# Antibody Fv variants against ribosomal protein uL30

The target is large ribosomal subunit protein uL30 from Xanthomonadales.

Target sequence: MAKTKATAAKTIRVRLFKSINGCQERHRVSVRALGLRKLNDVRELVDSPSVRGLVNQVSYLVRIEESA

Starting Fv, numbered sequentially along each chain: VH: EVQLVQSGAEVKKPGSSVKVSCKASGGTFITFIISWVRQAPGQGLEWMGVIFVVNVKANYAQKFQGRVTITADESTSTAYMELSSLRSEDTAVYYCARLDVLYDYLDYWGQGTLVTVSS VL: NFMLTQPHSVSESPGKTVTISCTRSSGSIGSNTLQWYQQRPGSAPTTVIYEDSNRPSGVPDRFSGSIDSSSNSASLTISGLKTEDEADYYCQSVESEDGKSVFGGGTKLTVL

In silico complex, binder last:
């Protein structure tokens, strides 16, 4: 959960790895608010407590990936 | 339950700037996408730009690129639109509205802010 | 970089059906989502159709939306016209990924 590189990198990379179909509307809103539309979409986001809160809320659908 | 309350009407001189606020209540502001739309007297709706609060990413209509700045302050749940180098044709009602993230329509609108540009 | 063209005005009698068109100038009408808004004088617009053909809760089923790829246009159809339907109507194209948007020029509906 905690991201040791968050302050230094200023961004995190997130991936939608599981379909949002059938999920609660609140969770679908969180995924779409992260800019994730279709399976395997990836977005670079500002690393902030609010953004991490969204990711954590939907961690069963979205994972944080370290940059390549 | 979501409400968008905008700042009050303004009278401005040509060449100046205006900054309109849009305070949100209800919902979870970090998830909001806020569009700004204006309407000159007797005219149609004109999209100006949008901000995704989650990453403070704004996109603007070509017509306003370079004159408009859209920002958001998560700590106060407020979005802002600033339009610079005002001209008389910028006289309009300025709306903020939330773009629904699931269905792509403007589901909650602010009450509108009249900006009058006159000498 | 495209425009949405609507007729300036349309009129029809109560109880009848009216169709308002919204034609996209370049690129496919189906590339983006298409919304319709109703605006009465002195009020902010309200949504009557979203994502081409869906109605928000509270919008009567006499409002319907459709897309026609062959004419590159969208249509708002209002059946059983009522005097309260007299308003300005705007179509809107939204690019879902970046929120970029275009409005049509608007159509004044008169119910006579």
């Amino acid at each position: 959960m905690a991201k040791t590189k968050a302050t230094a990198a200023k961004t995190i990379r997130v991936r939608l790895f599981k379909s949002i179909n059938g999920c609660q509307e609140r969770h679908r809103v969180s995924v779409r608010a992260l800019g994730l539309r279709k399976l395997n979409d990836v977005r670079e986001l500002v690393d902030s407590p609010s953004v991490r809160g969204l990711v954590n809320q939907v961690s069963y659908l979205v994972r944080i990936e370290e940059s390549a | 339950e979501v409400q968008l309350v905008q700042s009050g009407a303004e009278v401005k001189k040509p060449g100046s700037s205006v900054k309109v606020s849009c305070k949100a209540s209800g919902g979870t502001f970090i998830t909001f996408i806020i569009s700004w739309v204006r309407q000159a007297p007797g005219q149609g709706l004109e999209w100006m730009g949008v901000i995704f609060v989650v990453n403070v990413k704004a996109n603007y209509a070509q017509k306003f690129q370079g004159r408009v700045t859209i920002t958001a302050d998560e700590s106060t749940s407020t979005a802002y639109m600033e339009l610079s180098s005002l001209r008389s044709e910028d006289t309009a009602v300025y709306y903020c509205a939330r773009l629904d993230v699931l269905y792509d329509y403007l589901d909650y609108w602010g009450q509108g802010t009249l900006v009058t540009v006159s000498s | 970089n495209f425009m949405l063209t609507q007729p300036h005005s349309v009129s029809e009698s109560p109880g009848k059906t009216v169709t308002i068109s919204c034609t996209r100038s370049s690129g496919s009408i189906g590339s983006n989502t298409l919304q319709w808004y109703q605006q009465r004088p002195g009020s902010a617009p309200t949504t009557v159709i979203y994502e081409d053909s869906n109605r928000p809760s509270g919008v009567p089923d006499r409002f319907s939306g459709s897309i026609d790829s062959s004419s590159n246009s969208a249509s708002l159809t209002i059946s059983g016209l009522k005097t309260e339907d007299e308003a300005d109507y705007y179509c809107q194209s939204v690019e879902s990924e970046d929120g970029k948007s275009v409005f049509g020029g608007g159509t004044k509906l008169t119910v006579l």

Every structure here is a prediction, and the binding outcomes are inferred from those models without any measurement.

## Step 1: Heavy Leu102Tyr

Heavy Leu102Tyr, in CDR-H3, reduces predicted binding. The leucine rests against target Glu25, Arg28 and Val29, on a helix. Tyrosine may be too bulky there, but the variant cannot be placed reliably, so its contacts are unknown.

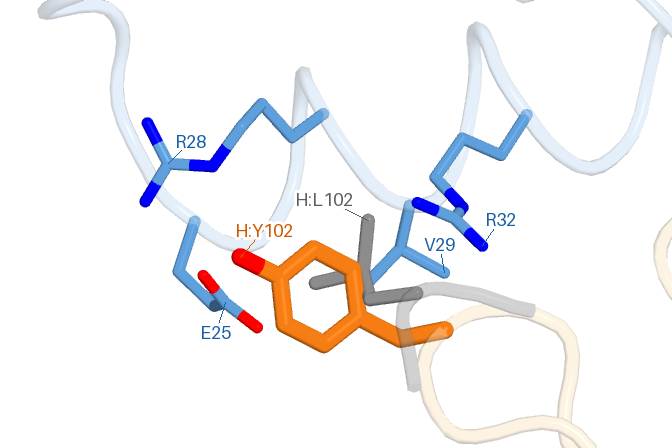
Heavy Leu102Tyr, with the old side chain gray, the new one orange, and target Glu25, Arg28, Val29 and Arg32 blue. Only one of the repeated predictions is pictured each time, with dashes for its possible hydrogen bonds; some don't hold up in repeat predictions, and the text doesn't count them.

## Step 2: Heavy Leu102Phe and light Ser96His

Combining heavy Leu102Phe with light Ser96His gives a poorer predicted binder than the start. The original serine, in CDR-L3, has a backbone hydrogen bond to target Arg37. With two contact residues replaced and no dependable model of the complex, neither edit can be blamed individually.

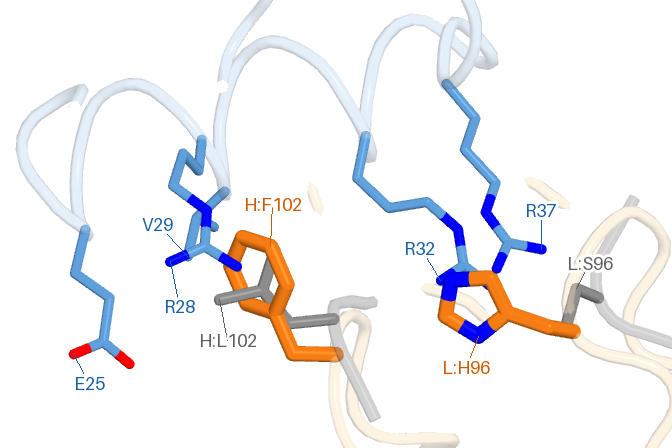
Heavy Leu102Phe and light Ser96His with target Glu25, Arg28, Val29, Arg32 and Arg37.

## Step 3: Heavy Ile30Ala and Thr31Gly

With heavy Ile30Ala and Thr31Gly in CDR-H1, predicted binding is weaker. Originally, both residues touch target Leu54, while the isoleucine also meets target Ser50 and the threonine target Ala33. Trimming both probably removes useful packing, though the resulting binding mode is uncertain.

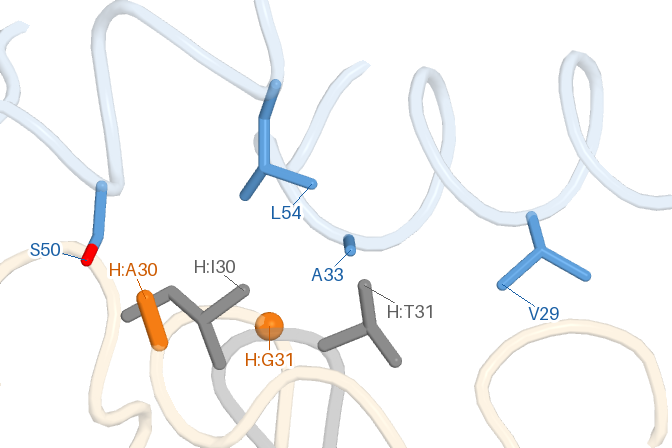
Heavy Ile30Ala and Thr31Gly with target Val29, Ala33, Ser50 and Leu54.

## Step 4: Heavy Leu102Trp

Heavy Leu102Trp is predicted to be damaging. Again, no trustworthy arrangement emerges. Together with tyrosine, this suggests that the surface around target Val29 suits a compact, branched side chain better than a broad ring. The starting design remains the current lead.

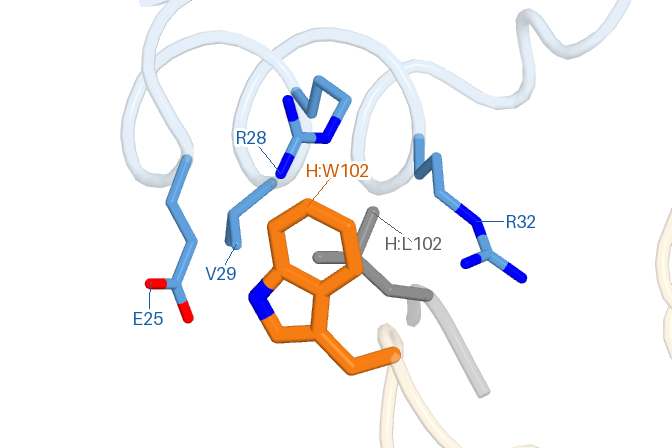
Heavy Leu102Trp beside target Glu25, Arg28, Val29 and Arg32.

## Step 5: Heavy Ile33Phe

Heavy Ile33Phe, in CDR-H1, greatly improves predicted binding. Isoleucine has no consistent contact with the target, whereas phenylalanine lies against target Ala33. The longer side chain probably fills a gap, with the small alanine leaving room for a ring to approach the helix. This variant becomes the current lead.

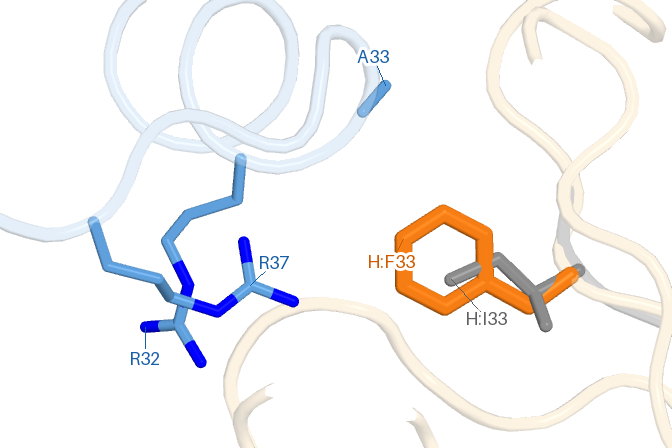
Heavy Ile33Phe with target Arg32, Ala33 and Arg37.

## Step 6: Light Ser96Thr

Light Ser96Thr leaves predicted binding essentially unchanged. Threonine keeps the backbone hydrogen bond to target Arg37 and adds packing against that loop residue, apparently to little effect. The current lead keeps serine.

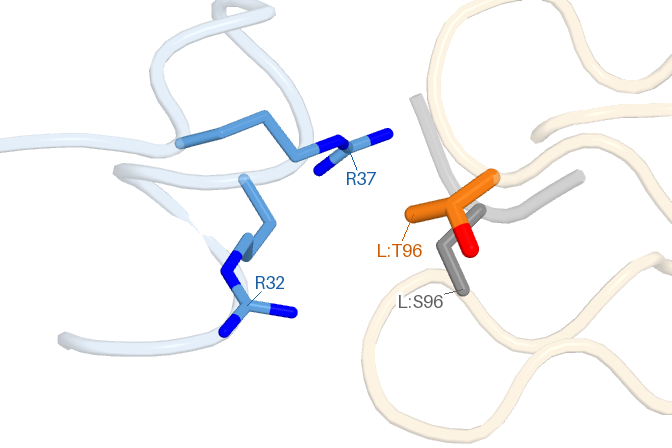
Light Ser96Thr near target Arg32 and Arg37.

## Step 7: Heavy Asn55Leu

With heavy Asn55Leu in CDR-H2, the modelled interaction gets stronger. Asparagine only grazes target Leu45, while leucine settles against target Gly35. The Fv shifts, and heavy Val54 gains contact with target Ala33. A nonpolar side chain may fit well over the backbone that glycine leaves exposed, although the shift could also contribute. The edit is carried forward.

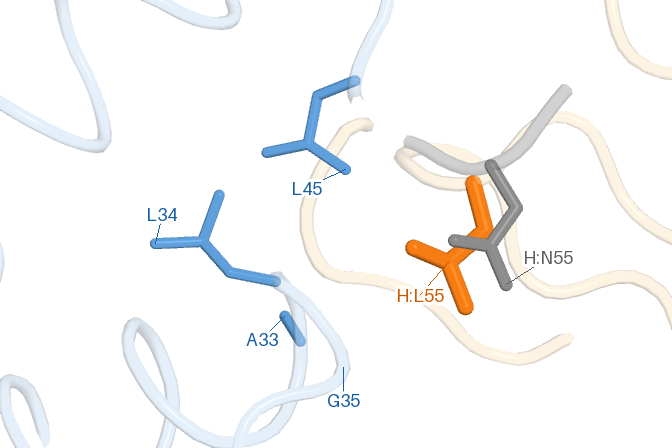
Heavy Asn55Leu with target Ala33, Leu34, Gly35 and Leu45.

## Step 8: Heavy Leu102Gln

Heavy Leu102Gln makes a poorer predicted binder than the current lead. Packing against target Glu25, Arg28, Val29 and Arg32 gives way to a hydrogen bond with Glu25, which may not repay the cost of taking an amide out of water.

CDR-H2 contacts change too. Heavy Phe52 replaces heavy Leu55 against target Gly35, and heavy Val54 leaves target Ala33 for target Val51 and a backbone hydrogen bond with target Val46.

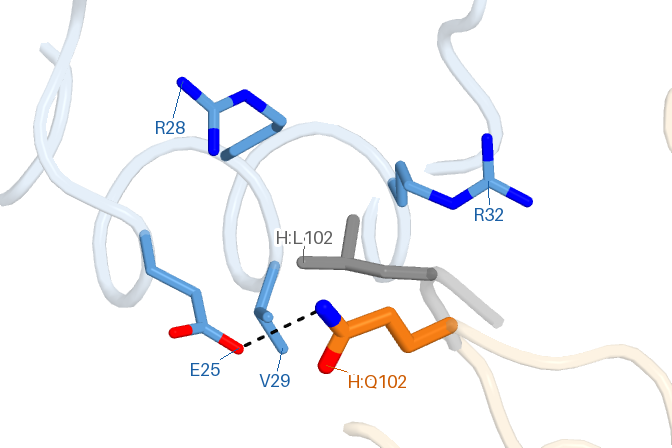
Heavy Leu102Gln alongside target Glu25, Arg28, Val29 and Arg32.

## Step 9: Heavy Val54Ala and Leu102Asn

Pairing heavy Val54Ala with heavy Leu102Asn is predicted to be tolerated, with no clear gain. Alanine exchanges valine's packing against target Ala33, Leu34 and Leu45 for a backbone-to-backbone hydrogen bond with target Val46. Asparagine only skims target Glu25, Val29 and Arg32. Heavy Leu55 moves to target Leu34 and Leu45, leaving target Gly35 to heavy Phe52.

Gains in CDR-H2 might offset lost CDR-H3 packing, but neither edit is tested alone. The pair is not kept.

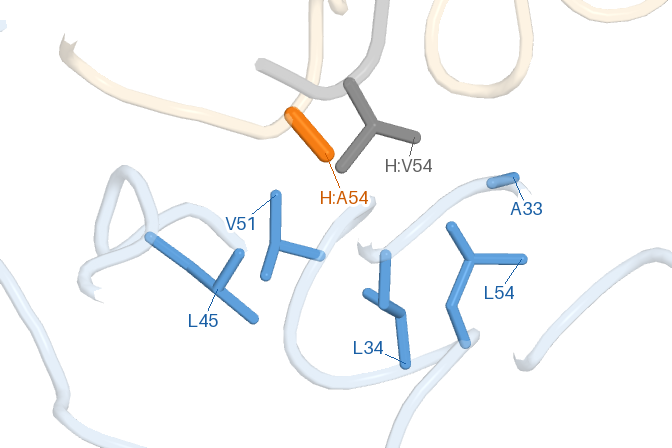
Heavy Val54Ala with target Ala33, Leu34, Leu45, Val51 and Leu54.

## Step 10: Heavy Val54Ala and Val101Pro

When heavy Val54Ala accompanies heavy Val101Pro, predicted binding is stronger. The alanine makes only glancing contacts. In CDR-H3, proline retains valine's packing against target Val29, while packing against target Arg32 becomes a backbone hydrogen bond. Heavy Ile30 also gains contact with target Leu54, and heavy Thr31 with target Val29.

Proline may stiffen its loop, and alanine may let CDR-H1 sit closer, but their contributions cannot be separated. Both join the current lead.

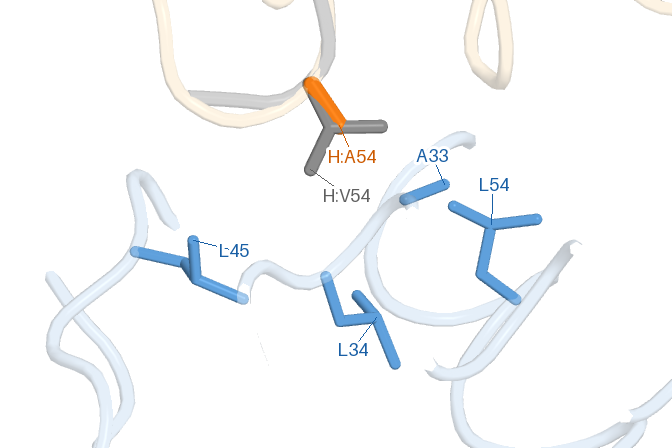
Heavy Val54Ala with target Ala33, Leu34, Leu45 and Leu54.

## Step 11: Light Asn54Lys

After light Asn54Lys, predicted binding is about the same. Neither residue at this CDR-L2 position makes steady contact with the target, so the added charge probably has no partner. Asparagine stays.

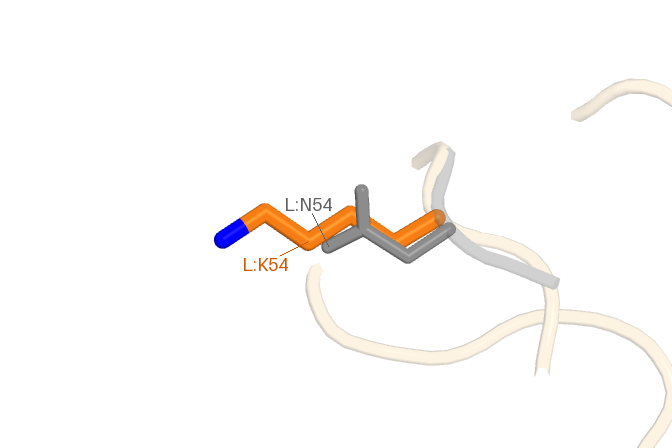
Light Asn54Lys, with no target residue close enough to draw.

## Step 12: Heavy Leu55Phe

Heavy Leu55Phe weakens the modelled interaction. The ring keeps leucine's contact with target Gly35 and adds target Leu34 and Leu45, while heavy Val56 reaches target Val46. These additions do not explain the decline. Leucine is retained.

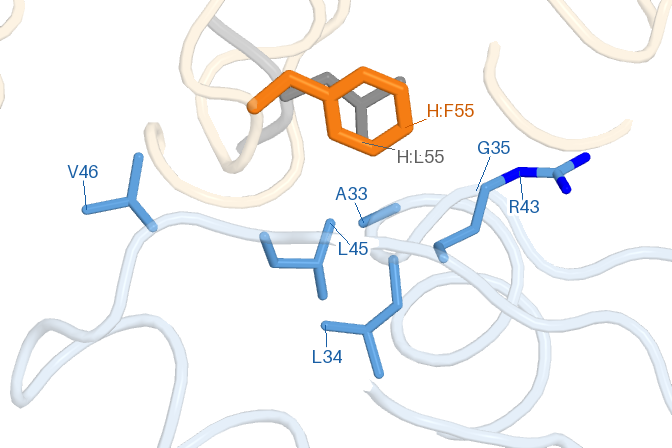
Heavy Leu55Phe with target residues including Leu34, Gly35, Leu45 and Val46.

## Step 13: Heavy Thr31Tyr

Heavy Thr31Tyr sharply reduces predicted binding. Tyrosine preserves threonine's contacts with target Val29, Ala33 and Leu54 and adds a hydrogen bond to target Gln57, but the Fv moves. Heavy Pro101 loses target Val29, heavy Leu102 loses target Arg32, and the backbone hydrogen bond of light Ser96 switches from target Arg37 to Arg32.

Heavy Phe33 and Phe52 gain contacts with target Arg32 and Gly35, respectively. Even so, accommodating the ring seems to cost more than it returns.

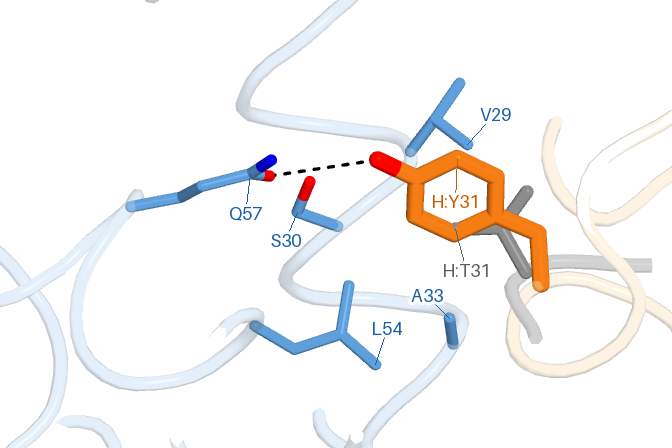
Heavy Thr31Tyr with target Val29, Ser30, Ala33, Leu54 and Gln57.

## Step 14: Heavy Thr31Phe

Heavy Thr31Phe yields a far poorer predicted binder. Phenylalanine touches target Ala33 and Leu54 but loses Val29, and heavy Ile30 parts from target Leu54. Heavy Leu55 moves to target Leu45 as heavy Phe52 takes over target Gly35. Since both aromatics fare badly, bulk is a likelier cause than tyrosine's hydroxyl. Threonine stays.

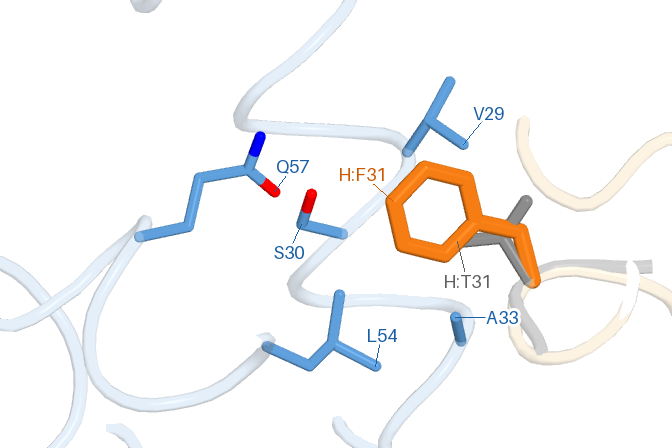
Heavy Thr31Phe beside target Val29, Ser30, Ala33, Leu54 and Gln57.

## Step 15: Heavy Ala54Asn

Heavy Ala54Asn is predicted to be highly damaging. Alanine lightly brushes target Ala33, Leu45, Val51 and Leu54. Asparagine forms a hydrogen bond to the backbone of target Ala33, but heavy Thr31 loses target Val29, and heavy Leu55 trades target Gly35 for Leu45. A larger, polar group probably fits these nonpolar surroundings poorly. The edit is dropped.

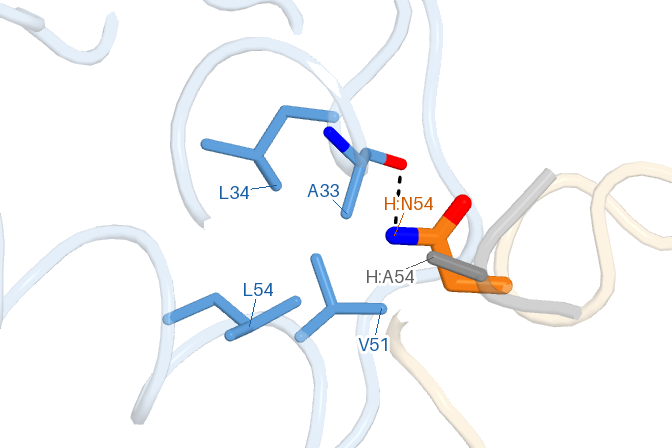
Heavy Ala54Asn with target Ala33, Leu34, Val51 and Leu54.

## The best design and what the target wants

The best variant comes from step 10 and carries heavy Ile33Phe, Val54Ala, Asn55Leu and Val101Pro. It is a far better predicted binder than the start, with a confidently modelled interface.

Final sequence: VH: EVQLVQSGAEVKKPGSSVKVSCKASGGTFITFFISWVRQAPGQGLEWMGVIFVALVKANYAQKFQGRVTITADESTSTAYMELSSLRSEDTAVYYCARLDPLYDYLDYWGQGTLVTVSS VL: NFMLTQPHSVSESPGKTVTISCTRSSGSIGSNTLQWYQQRPGSAPTTVIYEDSNRPSGVPDRFSGSIDSSSNSASLTISGLKTEDEADYYCQSVESEDGKSVFGGGTKLTVL

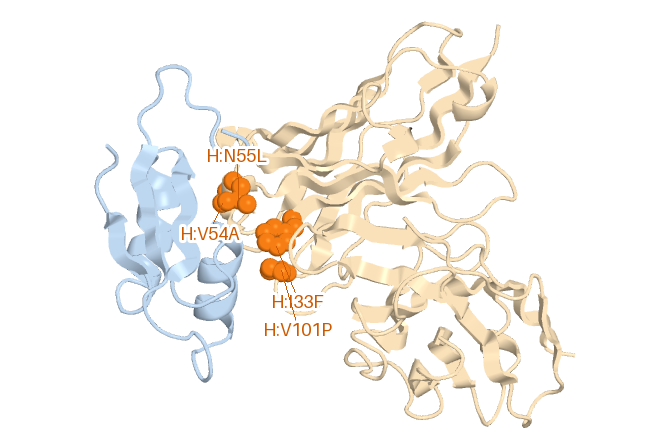
The final complex, with the target pale blue, the binder pale orange and side chains that differ from the start as orange spheres.

The predictions favor close, mostly nonpolar heavy-chain packing around target Val29, Ala33 and Gly35. That means aromatic Phe33, aliphatic Leu55 and Leu102, and Ile30 with compact Thr31 against target Leu54. Small heavy Ala54 and rigid heavy Pro101 are favored as a pair. Hydrogen bonds link heavy Glu74 to target Ser50 and light Ser96 to target Arg37, which light Glu97 also touches. Threonine is tolerated at light 96.

The models argue against aromatics at heavy 31, 55 and 102, trimming heavy 30 and 31 together, asparagine at heavy 54 and glutamine at heavy 102. An extra hydrogen bond or contact is no assurance of better predicted binding, especially when it disturbs packing elsewhere.